Tuning a nanobody against a cyclodipeptide synthase

The target was a cyclodipeptide synthase from Streptomycetaceae, or possibly one domain of it. Its site was mostly helical, mixing nonpolar side chains with basic ones. Every structure and outcome here was computed rather than measured, with binding judged from the interfaces of predicted complexes.

Target sequence: MSRVRNSAPPLAGVDDPPGDAAPDTPGASGFRVEGLDLHDPRLAERYGTLVLGLSPFNSFYSTQTVTDLCQSAAASFSDVHVVLPGAPESALRYISAGKTPRHAVQRSKRVIHTMRNVARRTLADCGVPDTDERVHVMTRFASHPRYQKSRARIENAYRTQAPMREAVHAMTRTALATSTDSEPSPAQIEINTRYIFAEAPLLLDAAGMLARPSALFVYHRRVPVYDVVAAGRIPGLAVGAGHALSVLTDERNDRGDDDSR

Starting nanobody: QVQLVESGGGLVQAGGSLRLSCAASGSTWLFVMEGWYRQAPGKQRELVAAIYFGIFLEYADSVKGRFTLSRDNAKNTVYLQMNSLKPEDTAVYYCNVSEIRDYWGQGTQVTVSS

Computed backbone of the complex, before any changes:
Amino acid sequence: MSRVRNSAPPLAGVDDPPGDAAPDTPGASGFRVEGLDLHDPRLAERYGTLVLGLSPFNSFYSTQTVTDLCQSAAASFSDVHVVLPGAPESALRYISAGKTPRHAVQRSKRVIHTMRNVARRTLADCGVPDTDERVHVMTRFASHPRYQKSRARIENAYRTQAPMREAVHAMTRTALATSTDSEPSPAQIEINTRYIFAEAPLLLDAAGMLARPSALFVYHRRVPVYDVVAAGRIPGLAVGAGHALSVLTDERNDRGDDDSR
Amino acid sequence: QVQLVESGGGLVQAGGSLRLSCAASGSTWLFVMEGWYRQAPGKQRELVAAIYFGIFLEYADSVKGRFTLSRDNAKNTVYLQMNSLKPEDTAVYYCNVSEIRDYWGQGTQVTVSS
């Protein structure tokens, strides 16, 4: 960033002091959450911690989008975390495209590790410390007592409560519609439902899993399991204290011709 | 951390049967792969049988029709039923499970006498 020392006196309208005109902080990020741009300081004041939920198998999370998102998050929050799936749905897509199960699993692991490395390097380049402790694959939490308790309650609610079953099935249909060109088999539905159970504890309570007083979890799509629990429709489950999940929207292209900001 | 407990190895005459088991203790996690590898002295470790996502089975050609892999979801345990055992099945058998990381058992000896 350049500071030009200006010895000439300013003129009216053109003469505004240079120090007023060029902050070092970027303007709008183009990513929006809760009606605010991600750079809006009110988000960090309210939540304190940002958690980026990434999906390596959804075209929304291209390498460039992950890079831009991590940069914007680091500019706005002092405490940033990234969460990636542990067991990827895309292995089913590769099996459907003719890969052996072994090759499909290997390919999916490679894709997850690649995105993890992009997030880690981007955050480190932005000066975020300890990126190994901030970029998580969900399997990291598998032995965590809080995670295990939450997962057991979620699975029980699925077995016993229709609104939870409906929410899980809605997420399953959405995930499979984006993962395959053909109608999903009963096996694909079963497997994807099990992956939703694996992810749901973090979708409902990343703040608690990360031992933070508050956290905003962002994801590009509505999460029906979060919505029904947050609405109080699932007795025995609640969203974690200080935790919220909100839809992240990408408005970077929508703002390219508007200079009236 | 995932811990694997293997059991069921031993000495058996050719044509006999053994059943290996591998329990993942304390884990509620969903593995994408669970299976068995084996290694005979002086040879490379080779896949024997695997189940992916609890559904898709893979067997080495040398064991097809003789070995059956199965899973008890309630116990988080994988079994390898080995029938019609041959001396060439003699090896150390290793349980292997995977999510993003691979986890290996300590190995159990299977010895098939002629």

Numbering ran sequentially along each chain, without an antibody scheme. At the start, the binder's CDR2 set Phe53 against a nonpolar target patch around Leu92, Ile95 and Ile191. Trp29 in CDR1 and Ile100 in CDR3 added packing, while binder Glu58 and Asp102 formed salt bridges with target Arg102 and Lys109, respectively.

The first candidate combined Leu30Ile in CDR1 with Phe56Tyr in CDR2, and computed binding went up. Leu30 had only grazed the target, whereas isoleucine rested against target Arg194 and Tyr195. Tyr56 kept the old ring's contacts with target Ile95 and Pro101. Closer packing at position 30 may have helped, but neither mutation was tested alone. This candidate became the current lead.

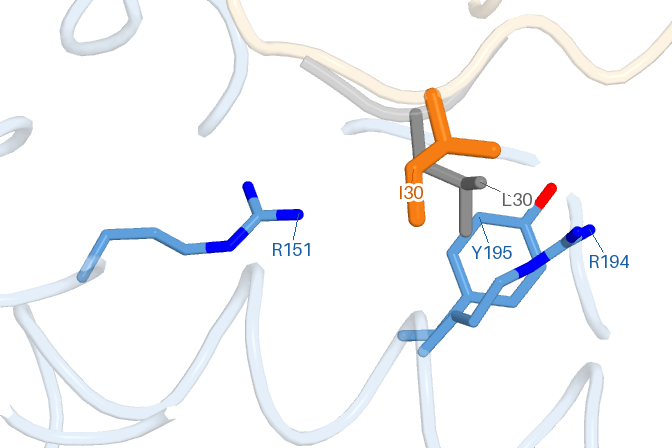
Leu30Ile beside target Arg151, Arg194 and Tyr195, with the old side chain gray, the new one orange and target residues blue. Only one of the repeated predictions is pictured each time, with dashes for its possible hydrogen bonds; a bond that most other predictions lack is treated as absent in the text.

Val32Ile in CDR1 with Phe53Arg gave a large predicted loss. Ile32 retained much of the valine's packing. Arg53 hydrogen-bonded to target Asn192 and Tyr195 but gave up Ala91, Ile95, Val105 and Ile191, suggesting that a charged group suited this greasy patch poorly. The lead was unchanged.

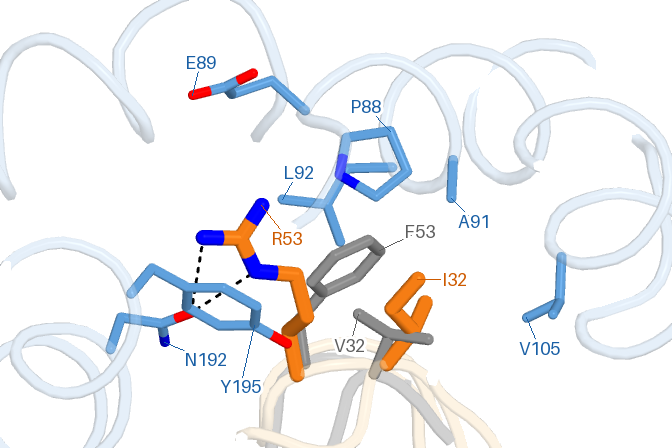
Val32Ile and Phe53Arg near target Leu92, Val105, Asn192 and Tyr195, with the old binder laid onto the new pose.

With Thr28Ile and Trp29Ser, both in CDR1, computed binding fell sharply. Thr28's backbone hydrogen bond to target Arg151 disappeared. Trp29 had spread across a target surface including Met138, Thr139, Ala142 and Tyr147, of which serine only brushed Ala142. Either loss could have mattered, and neither mutation was kept.

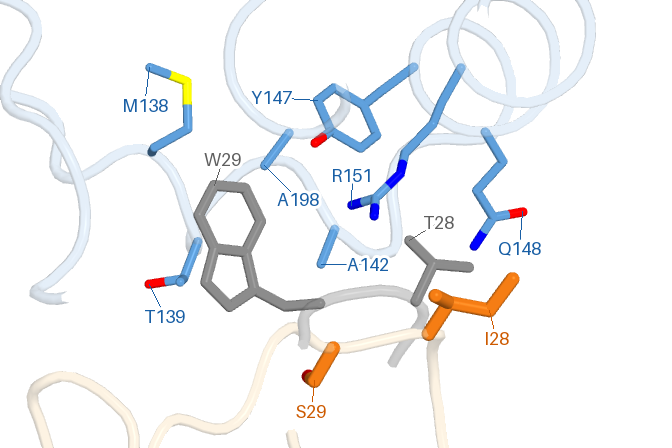
Thr28Ile and Trp29Ser near target Met138, Ala142, Tyr147 and Arg151.

Phe31Asp, alone in CDR1, brought a predicted loss and was dropped. The phenylalanine had scarcely reached target Tyr195, and aspartate made no lasting contact. However, binder Trp29 lost target Tyr147 and binder Ile30 lost target Tyr195, so the ring may have helped position its neighbours.

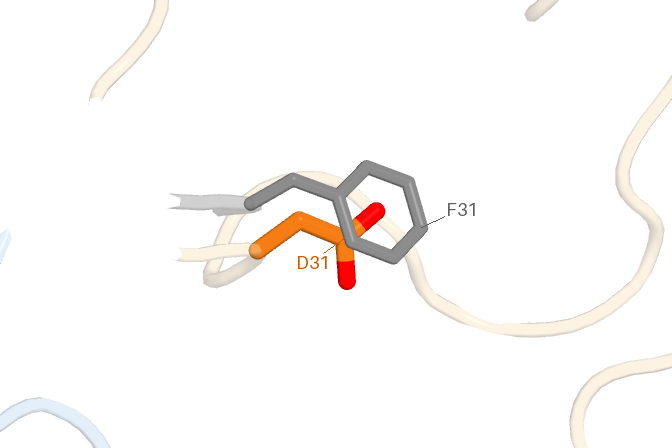
Phe31Asp, with no target residue close enough to be drawn.

Pairing Phe53Pro with Tyr56Ile sent computed binding far down, so the lead stayed. Of the ring's target partners, proline kept only Leu92, while Ile56 still met target Ile95 and Pro101. The binder shifted, and its Trp29 lost some packing. Proline's rigid backbone or the missing ring at position 56 might have been responsible.

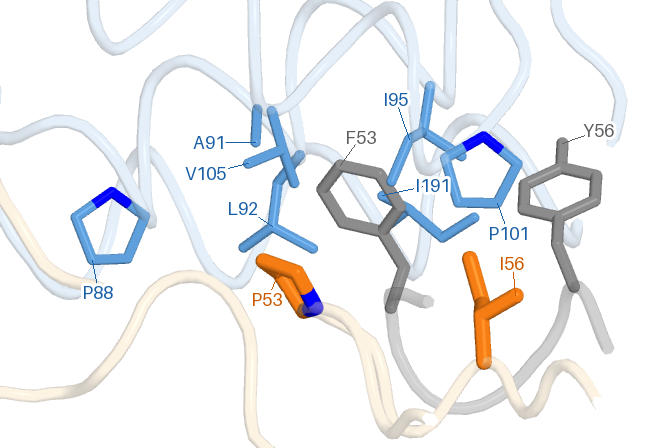
Phe53Pro and Tyr56Ile near target Leu92, Ile95 and Pro101.

At the same positions, Phe53Tyr and Tyr56Asn produced a large predicted loss and were discarded. Both added polarity where rings had covered largely nonpolar target surface. The binder could not be placed reliably, however, so no new contacts were available to confirm that explanation.

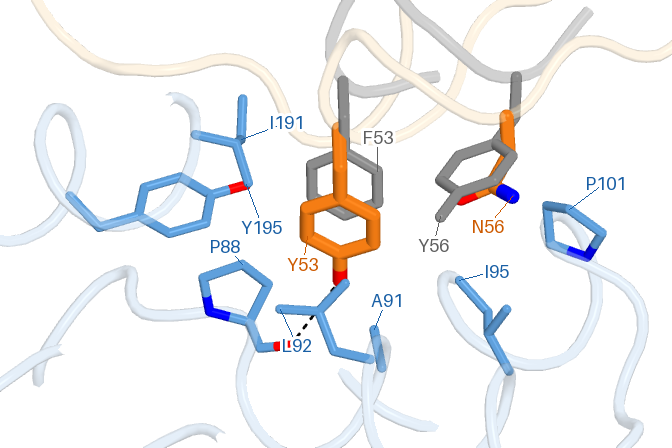
Phe53Tyr and Tyr56Asn with target Leu92, Ile95, Pro101 and Ile191.

Another CDR2 candidate carried Tyr52Lys and Ile55Tyr, and computed binding dropped steeply. Tyr52 had lain against target Pro101 and Arg102, and Ile55 against target Ala187 and Ile191. Again the prediction gave no trustworthy placement, leaving charge repulsion by the lysine or crowding by the tyrosine as guesses. The lead held.

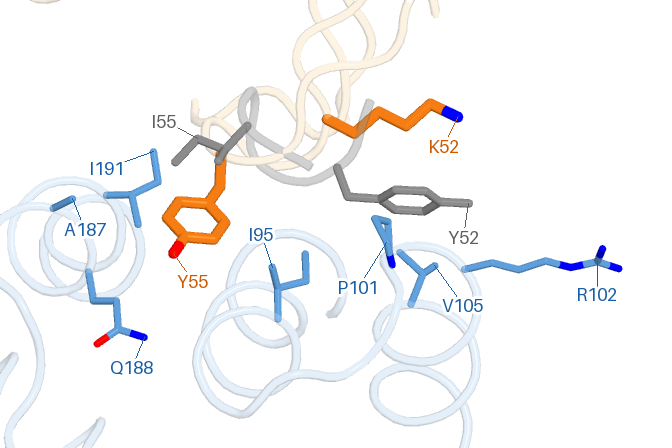
Tyr52Lys and Ile55Tyr with target Pro101, Arg102, Ala187 and Ile191.

In CDR3, Arg101Tyr with Asp102Ser left computed binding about level. Arg101 had hardly touched target Lys109, whereas tyrosine packed against target His113. Serine gave up the salt bridge to Lys109. The two effects may have cancelled, and the pair was not carried forward.

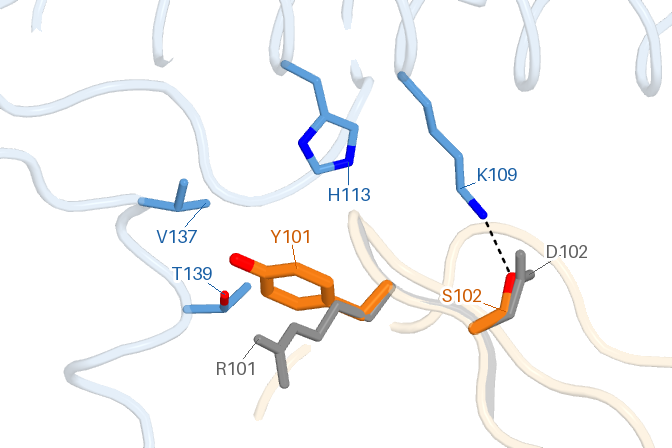
Arg101Tyr and Asp102Ser near target Lys109 and His113.

Phe53Ala together with Ile100Leu yielded a predicted gain. Ala53 retained only target Leu92, and Leu100 kept target Ile112 while losing Lys109, His113 and Val137. The binder moved, bringing its Ile30 onto target Thr139 and Ala142 and its Val32 onto Ala87, as its Trp29 shed packing. The thinner contacts at the mutated positions did not explain the gain, though the new placement might have. Neither mutation could be credited alone, and both entered the current lead.

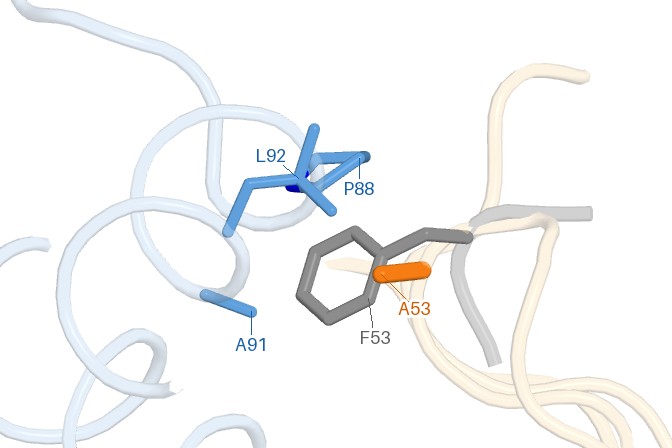
Phe53Ala near target Pro88, Ala91 and Leu92, with the old binder laid onto the new pose.

On this lead, Phe31Pro in CDR1 and Glu58Arg in CDR2 lowered computed binding. Position 31 skimmed target Pro88 before and after. Arg58 leaned on target Pro101 but lost the glutamate's salt bridge to target Arg102, making the charge reversal a plausible cause. The pair was set aside.

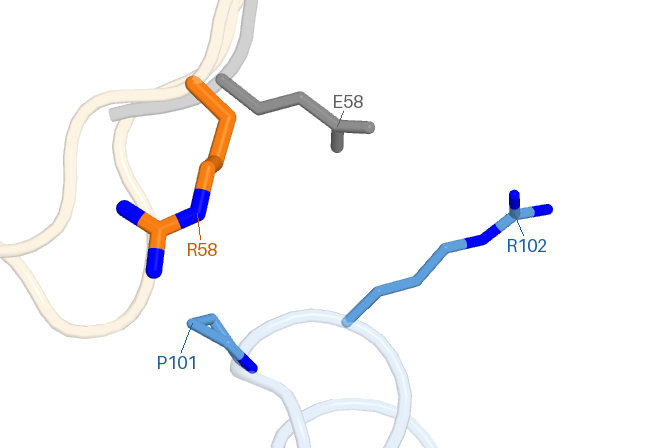
Glu58Arg beside target Pro101 and Arg102.

Tyr56Leu with Glu58Tyr led to a large predicted loss and was also dropped. Leu56 held target Ile95 but not Pro101, and Tyr58 found no stable contact to replace the salt bridge. Binder Tyr52 also came away from target Arg102, so CDR2's hold on this helix appeared to loosen.

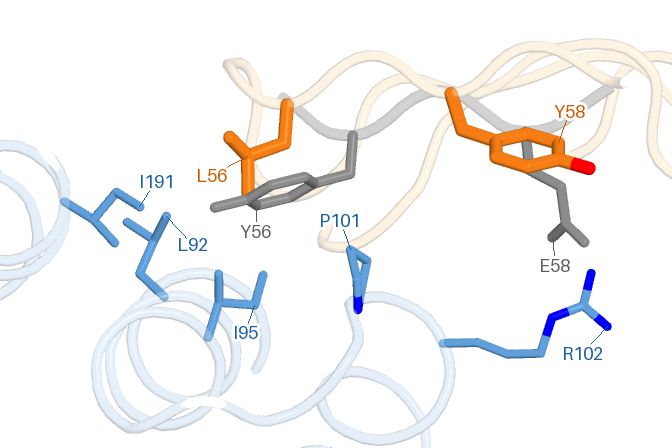
Tyr56Leu and Glu58Tyr near target Ile95, Pro101 and Arg102.

When Trp29Leu was tried alone, computed binding rose, and the candidate became the current lead. Since the binder's shift, Trp29 had rested only on target Ser143, and leucine had no persistent partner. Contacts did not account for the gain, although a bulky ring with little to pack against may have become dispensable.

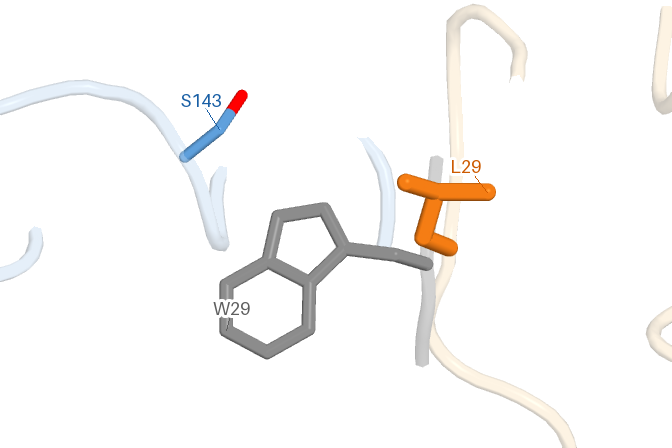
Trp29Leu beside target Ser143.

The single mutation Ala53Trp caused a large predicted loss. Alanine had sat against target Pro88 and Leu92, while tryptophan reached more widely, to residues including Ile95, Val105 and Ile191. Yet the binder shifted, pulling its Ile30 off target Thr139 and Ala142 and its Val32 off Lys109. The ring apparently gained local packing at the expense of the overall fit, and alanine stayed.

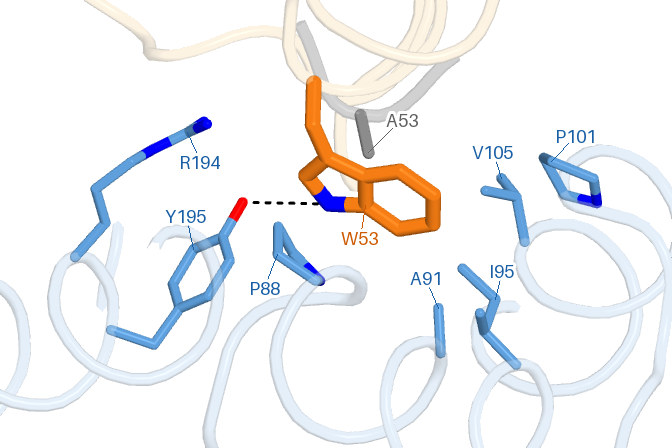
Ala53Trp among target Pro88, Ala91, Ile95, Val105 and Arg194.

Combining Phe31Asp and Met33Phe in CDR1 drove computed binding far down. Position 31, previously just grazing target Pro88, gained a salt bridge to target Arg151 but approached the like charge of Glu89. Phe33 lost the methionine's faint contact with target Val105. The binder moved, and its Ile30 again left target Thr139 and Ala142, which may have outweighed the new bridge. Neither mutation was kept.

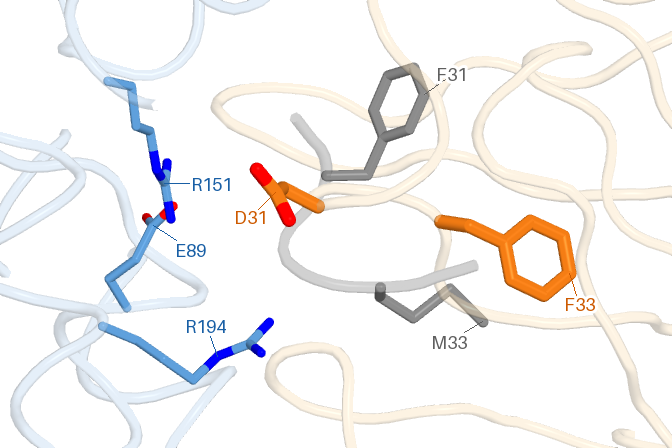
Phe31Asp and Met33Phe near target Glu89, Arg151 and Arg194, with the old binder laid onto the new pose.

The best design overall carried Trp29Leu, Leu30Ile, Phe53Ala, Phe56Tyr and Ile100Leu. It showed a large predicted gain over the start, and its interface was modelled with confidence.

Final nanobody: QVQLVESGGGLVQAGGSLRLSCAASGSTLIFVMEGWYRQAPGKQRELVAAIYAGIYLEYADSVKGRFTLSRDNAKNTVYLQMNSLKPEDTAVYYCNVSELRDYWGQGTQVTVSS

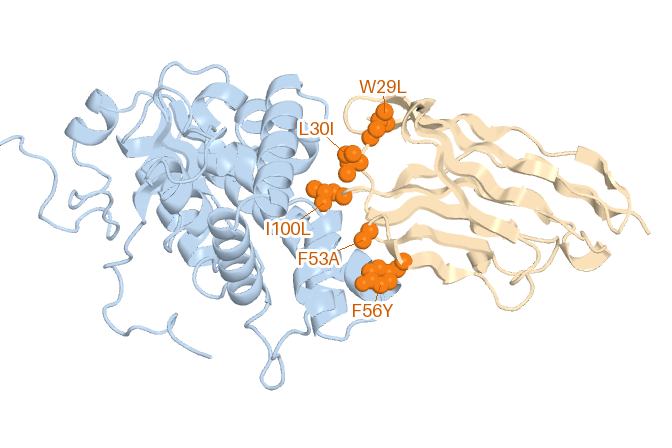
The whole final complex, with the target pale blue, the binder pale orange and side chains that differ from the start as orange spheres.

For this target, the predictions favored aliphatic packing from CDR1 and CDR3: binder Ile30 on target Thr139 and Ala142, binder Val32 on Ala87, Pro88, Val105 and Lys109, and binder Leu100 on Lys109 and Ile112. In CDR2, they favored aromatic residues at 52 and 56 around target Pro101, with isoleucine at 55 against target Ile191. In the final placement, alanine was preferred to tryptophan at binder position 53, and leucine to tryptophan at 29.

Target Lys109 took a hydrogen bond from binder Ser98 and a salt bridge from binder Asp102, though the bridge was dispensable alongside Arg101Tyr. The predictions also favored keeping binder Phe31 and, less certainly, Glu58, although neither was among the final design's main contacts. Changes to avoid, on the weaker evidence of paired mutations, were positive charges at binder positions 52, 53 or 58, proline or tyrosine at 53, and loss of the ring at 56.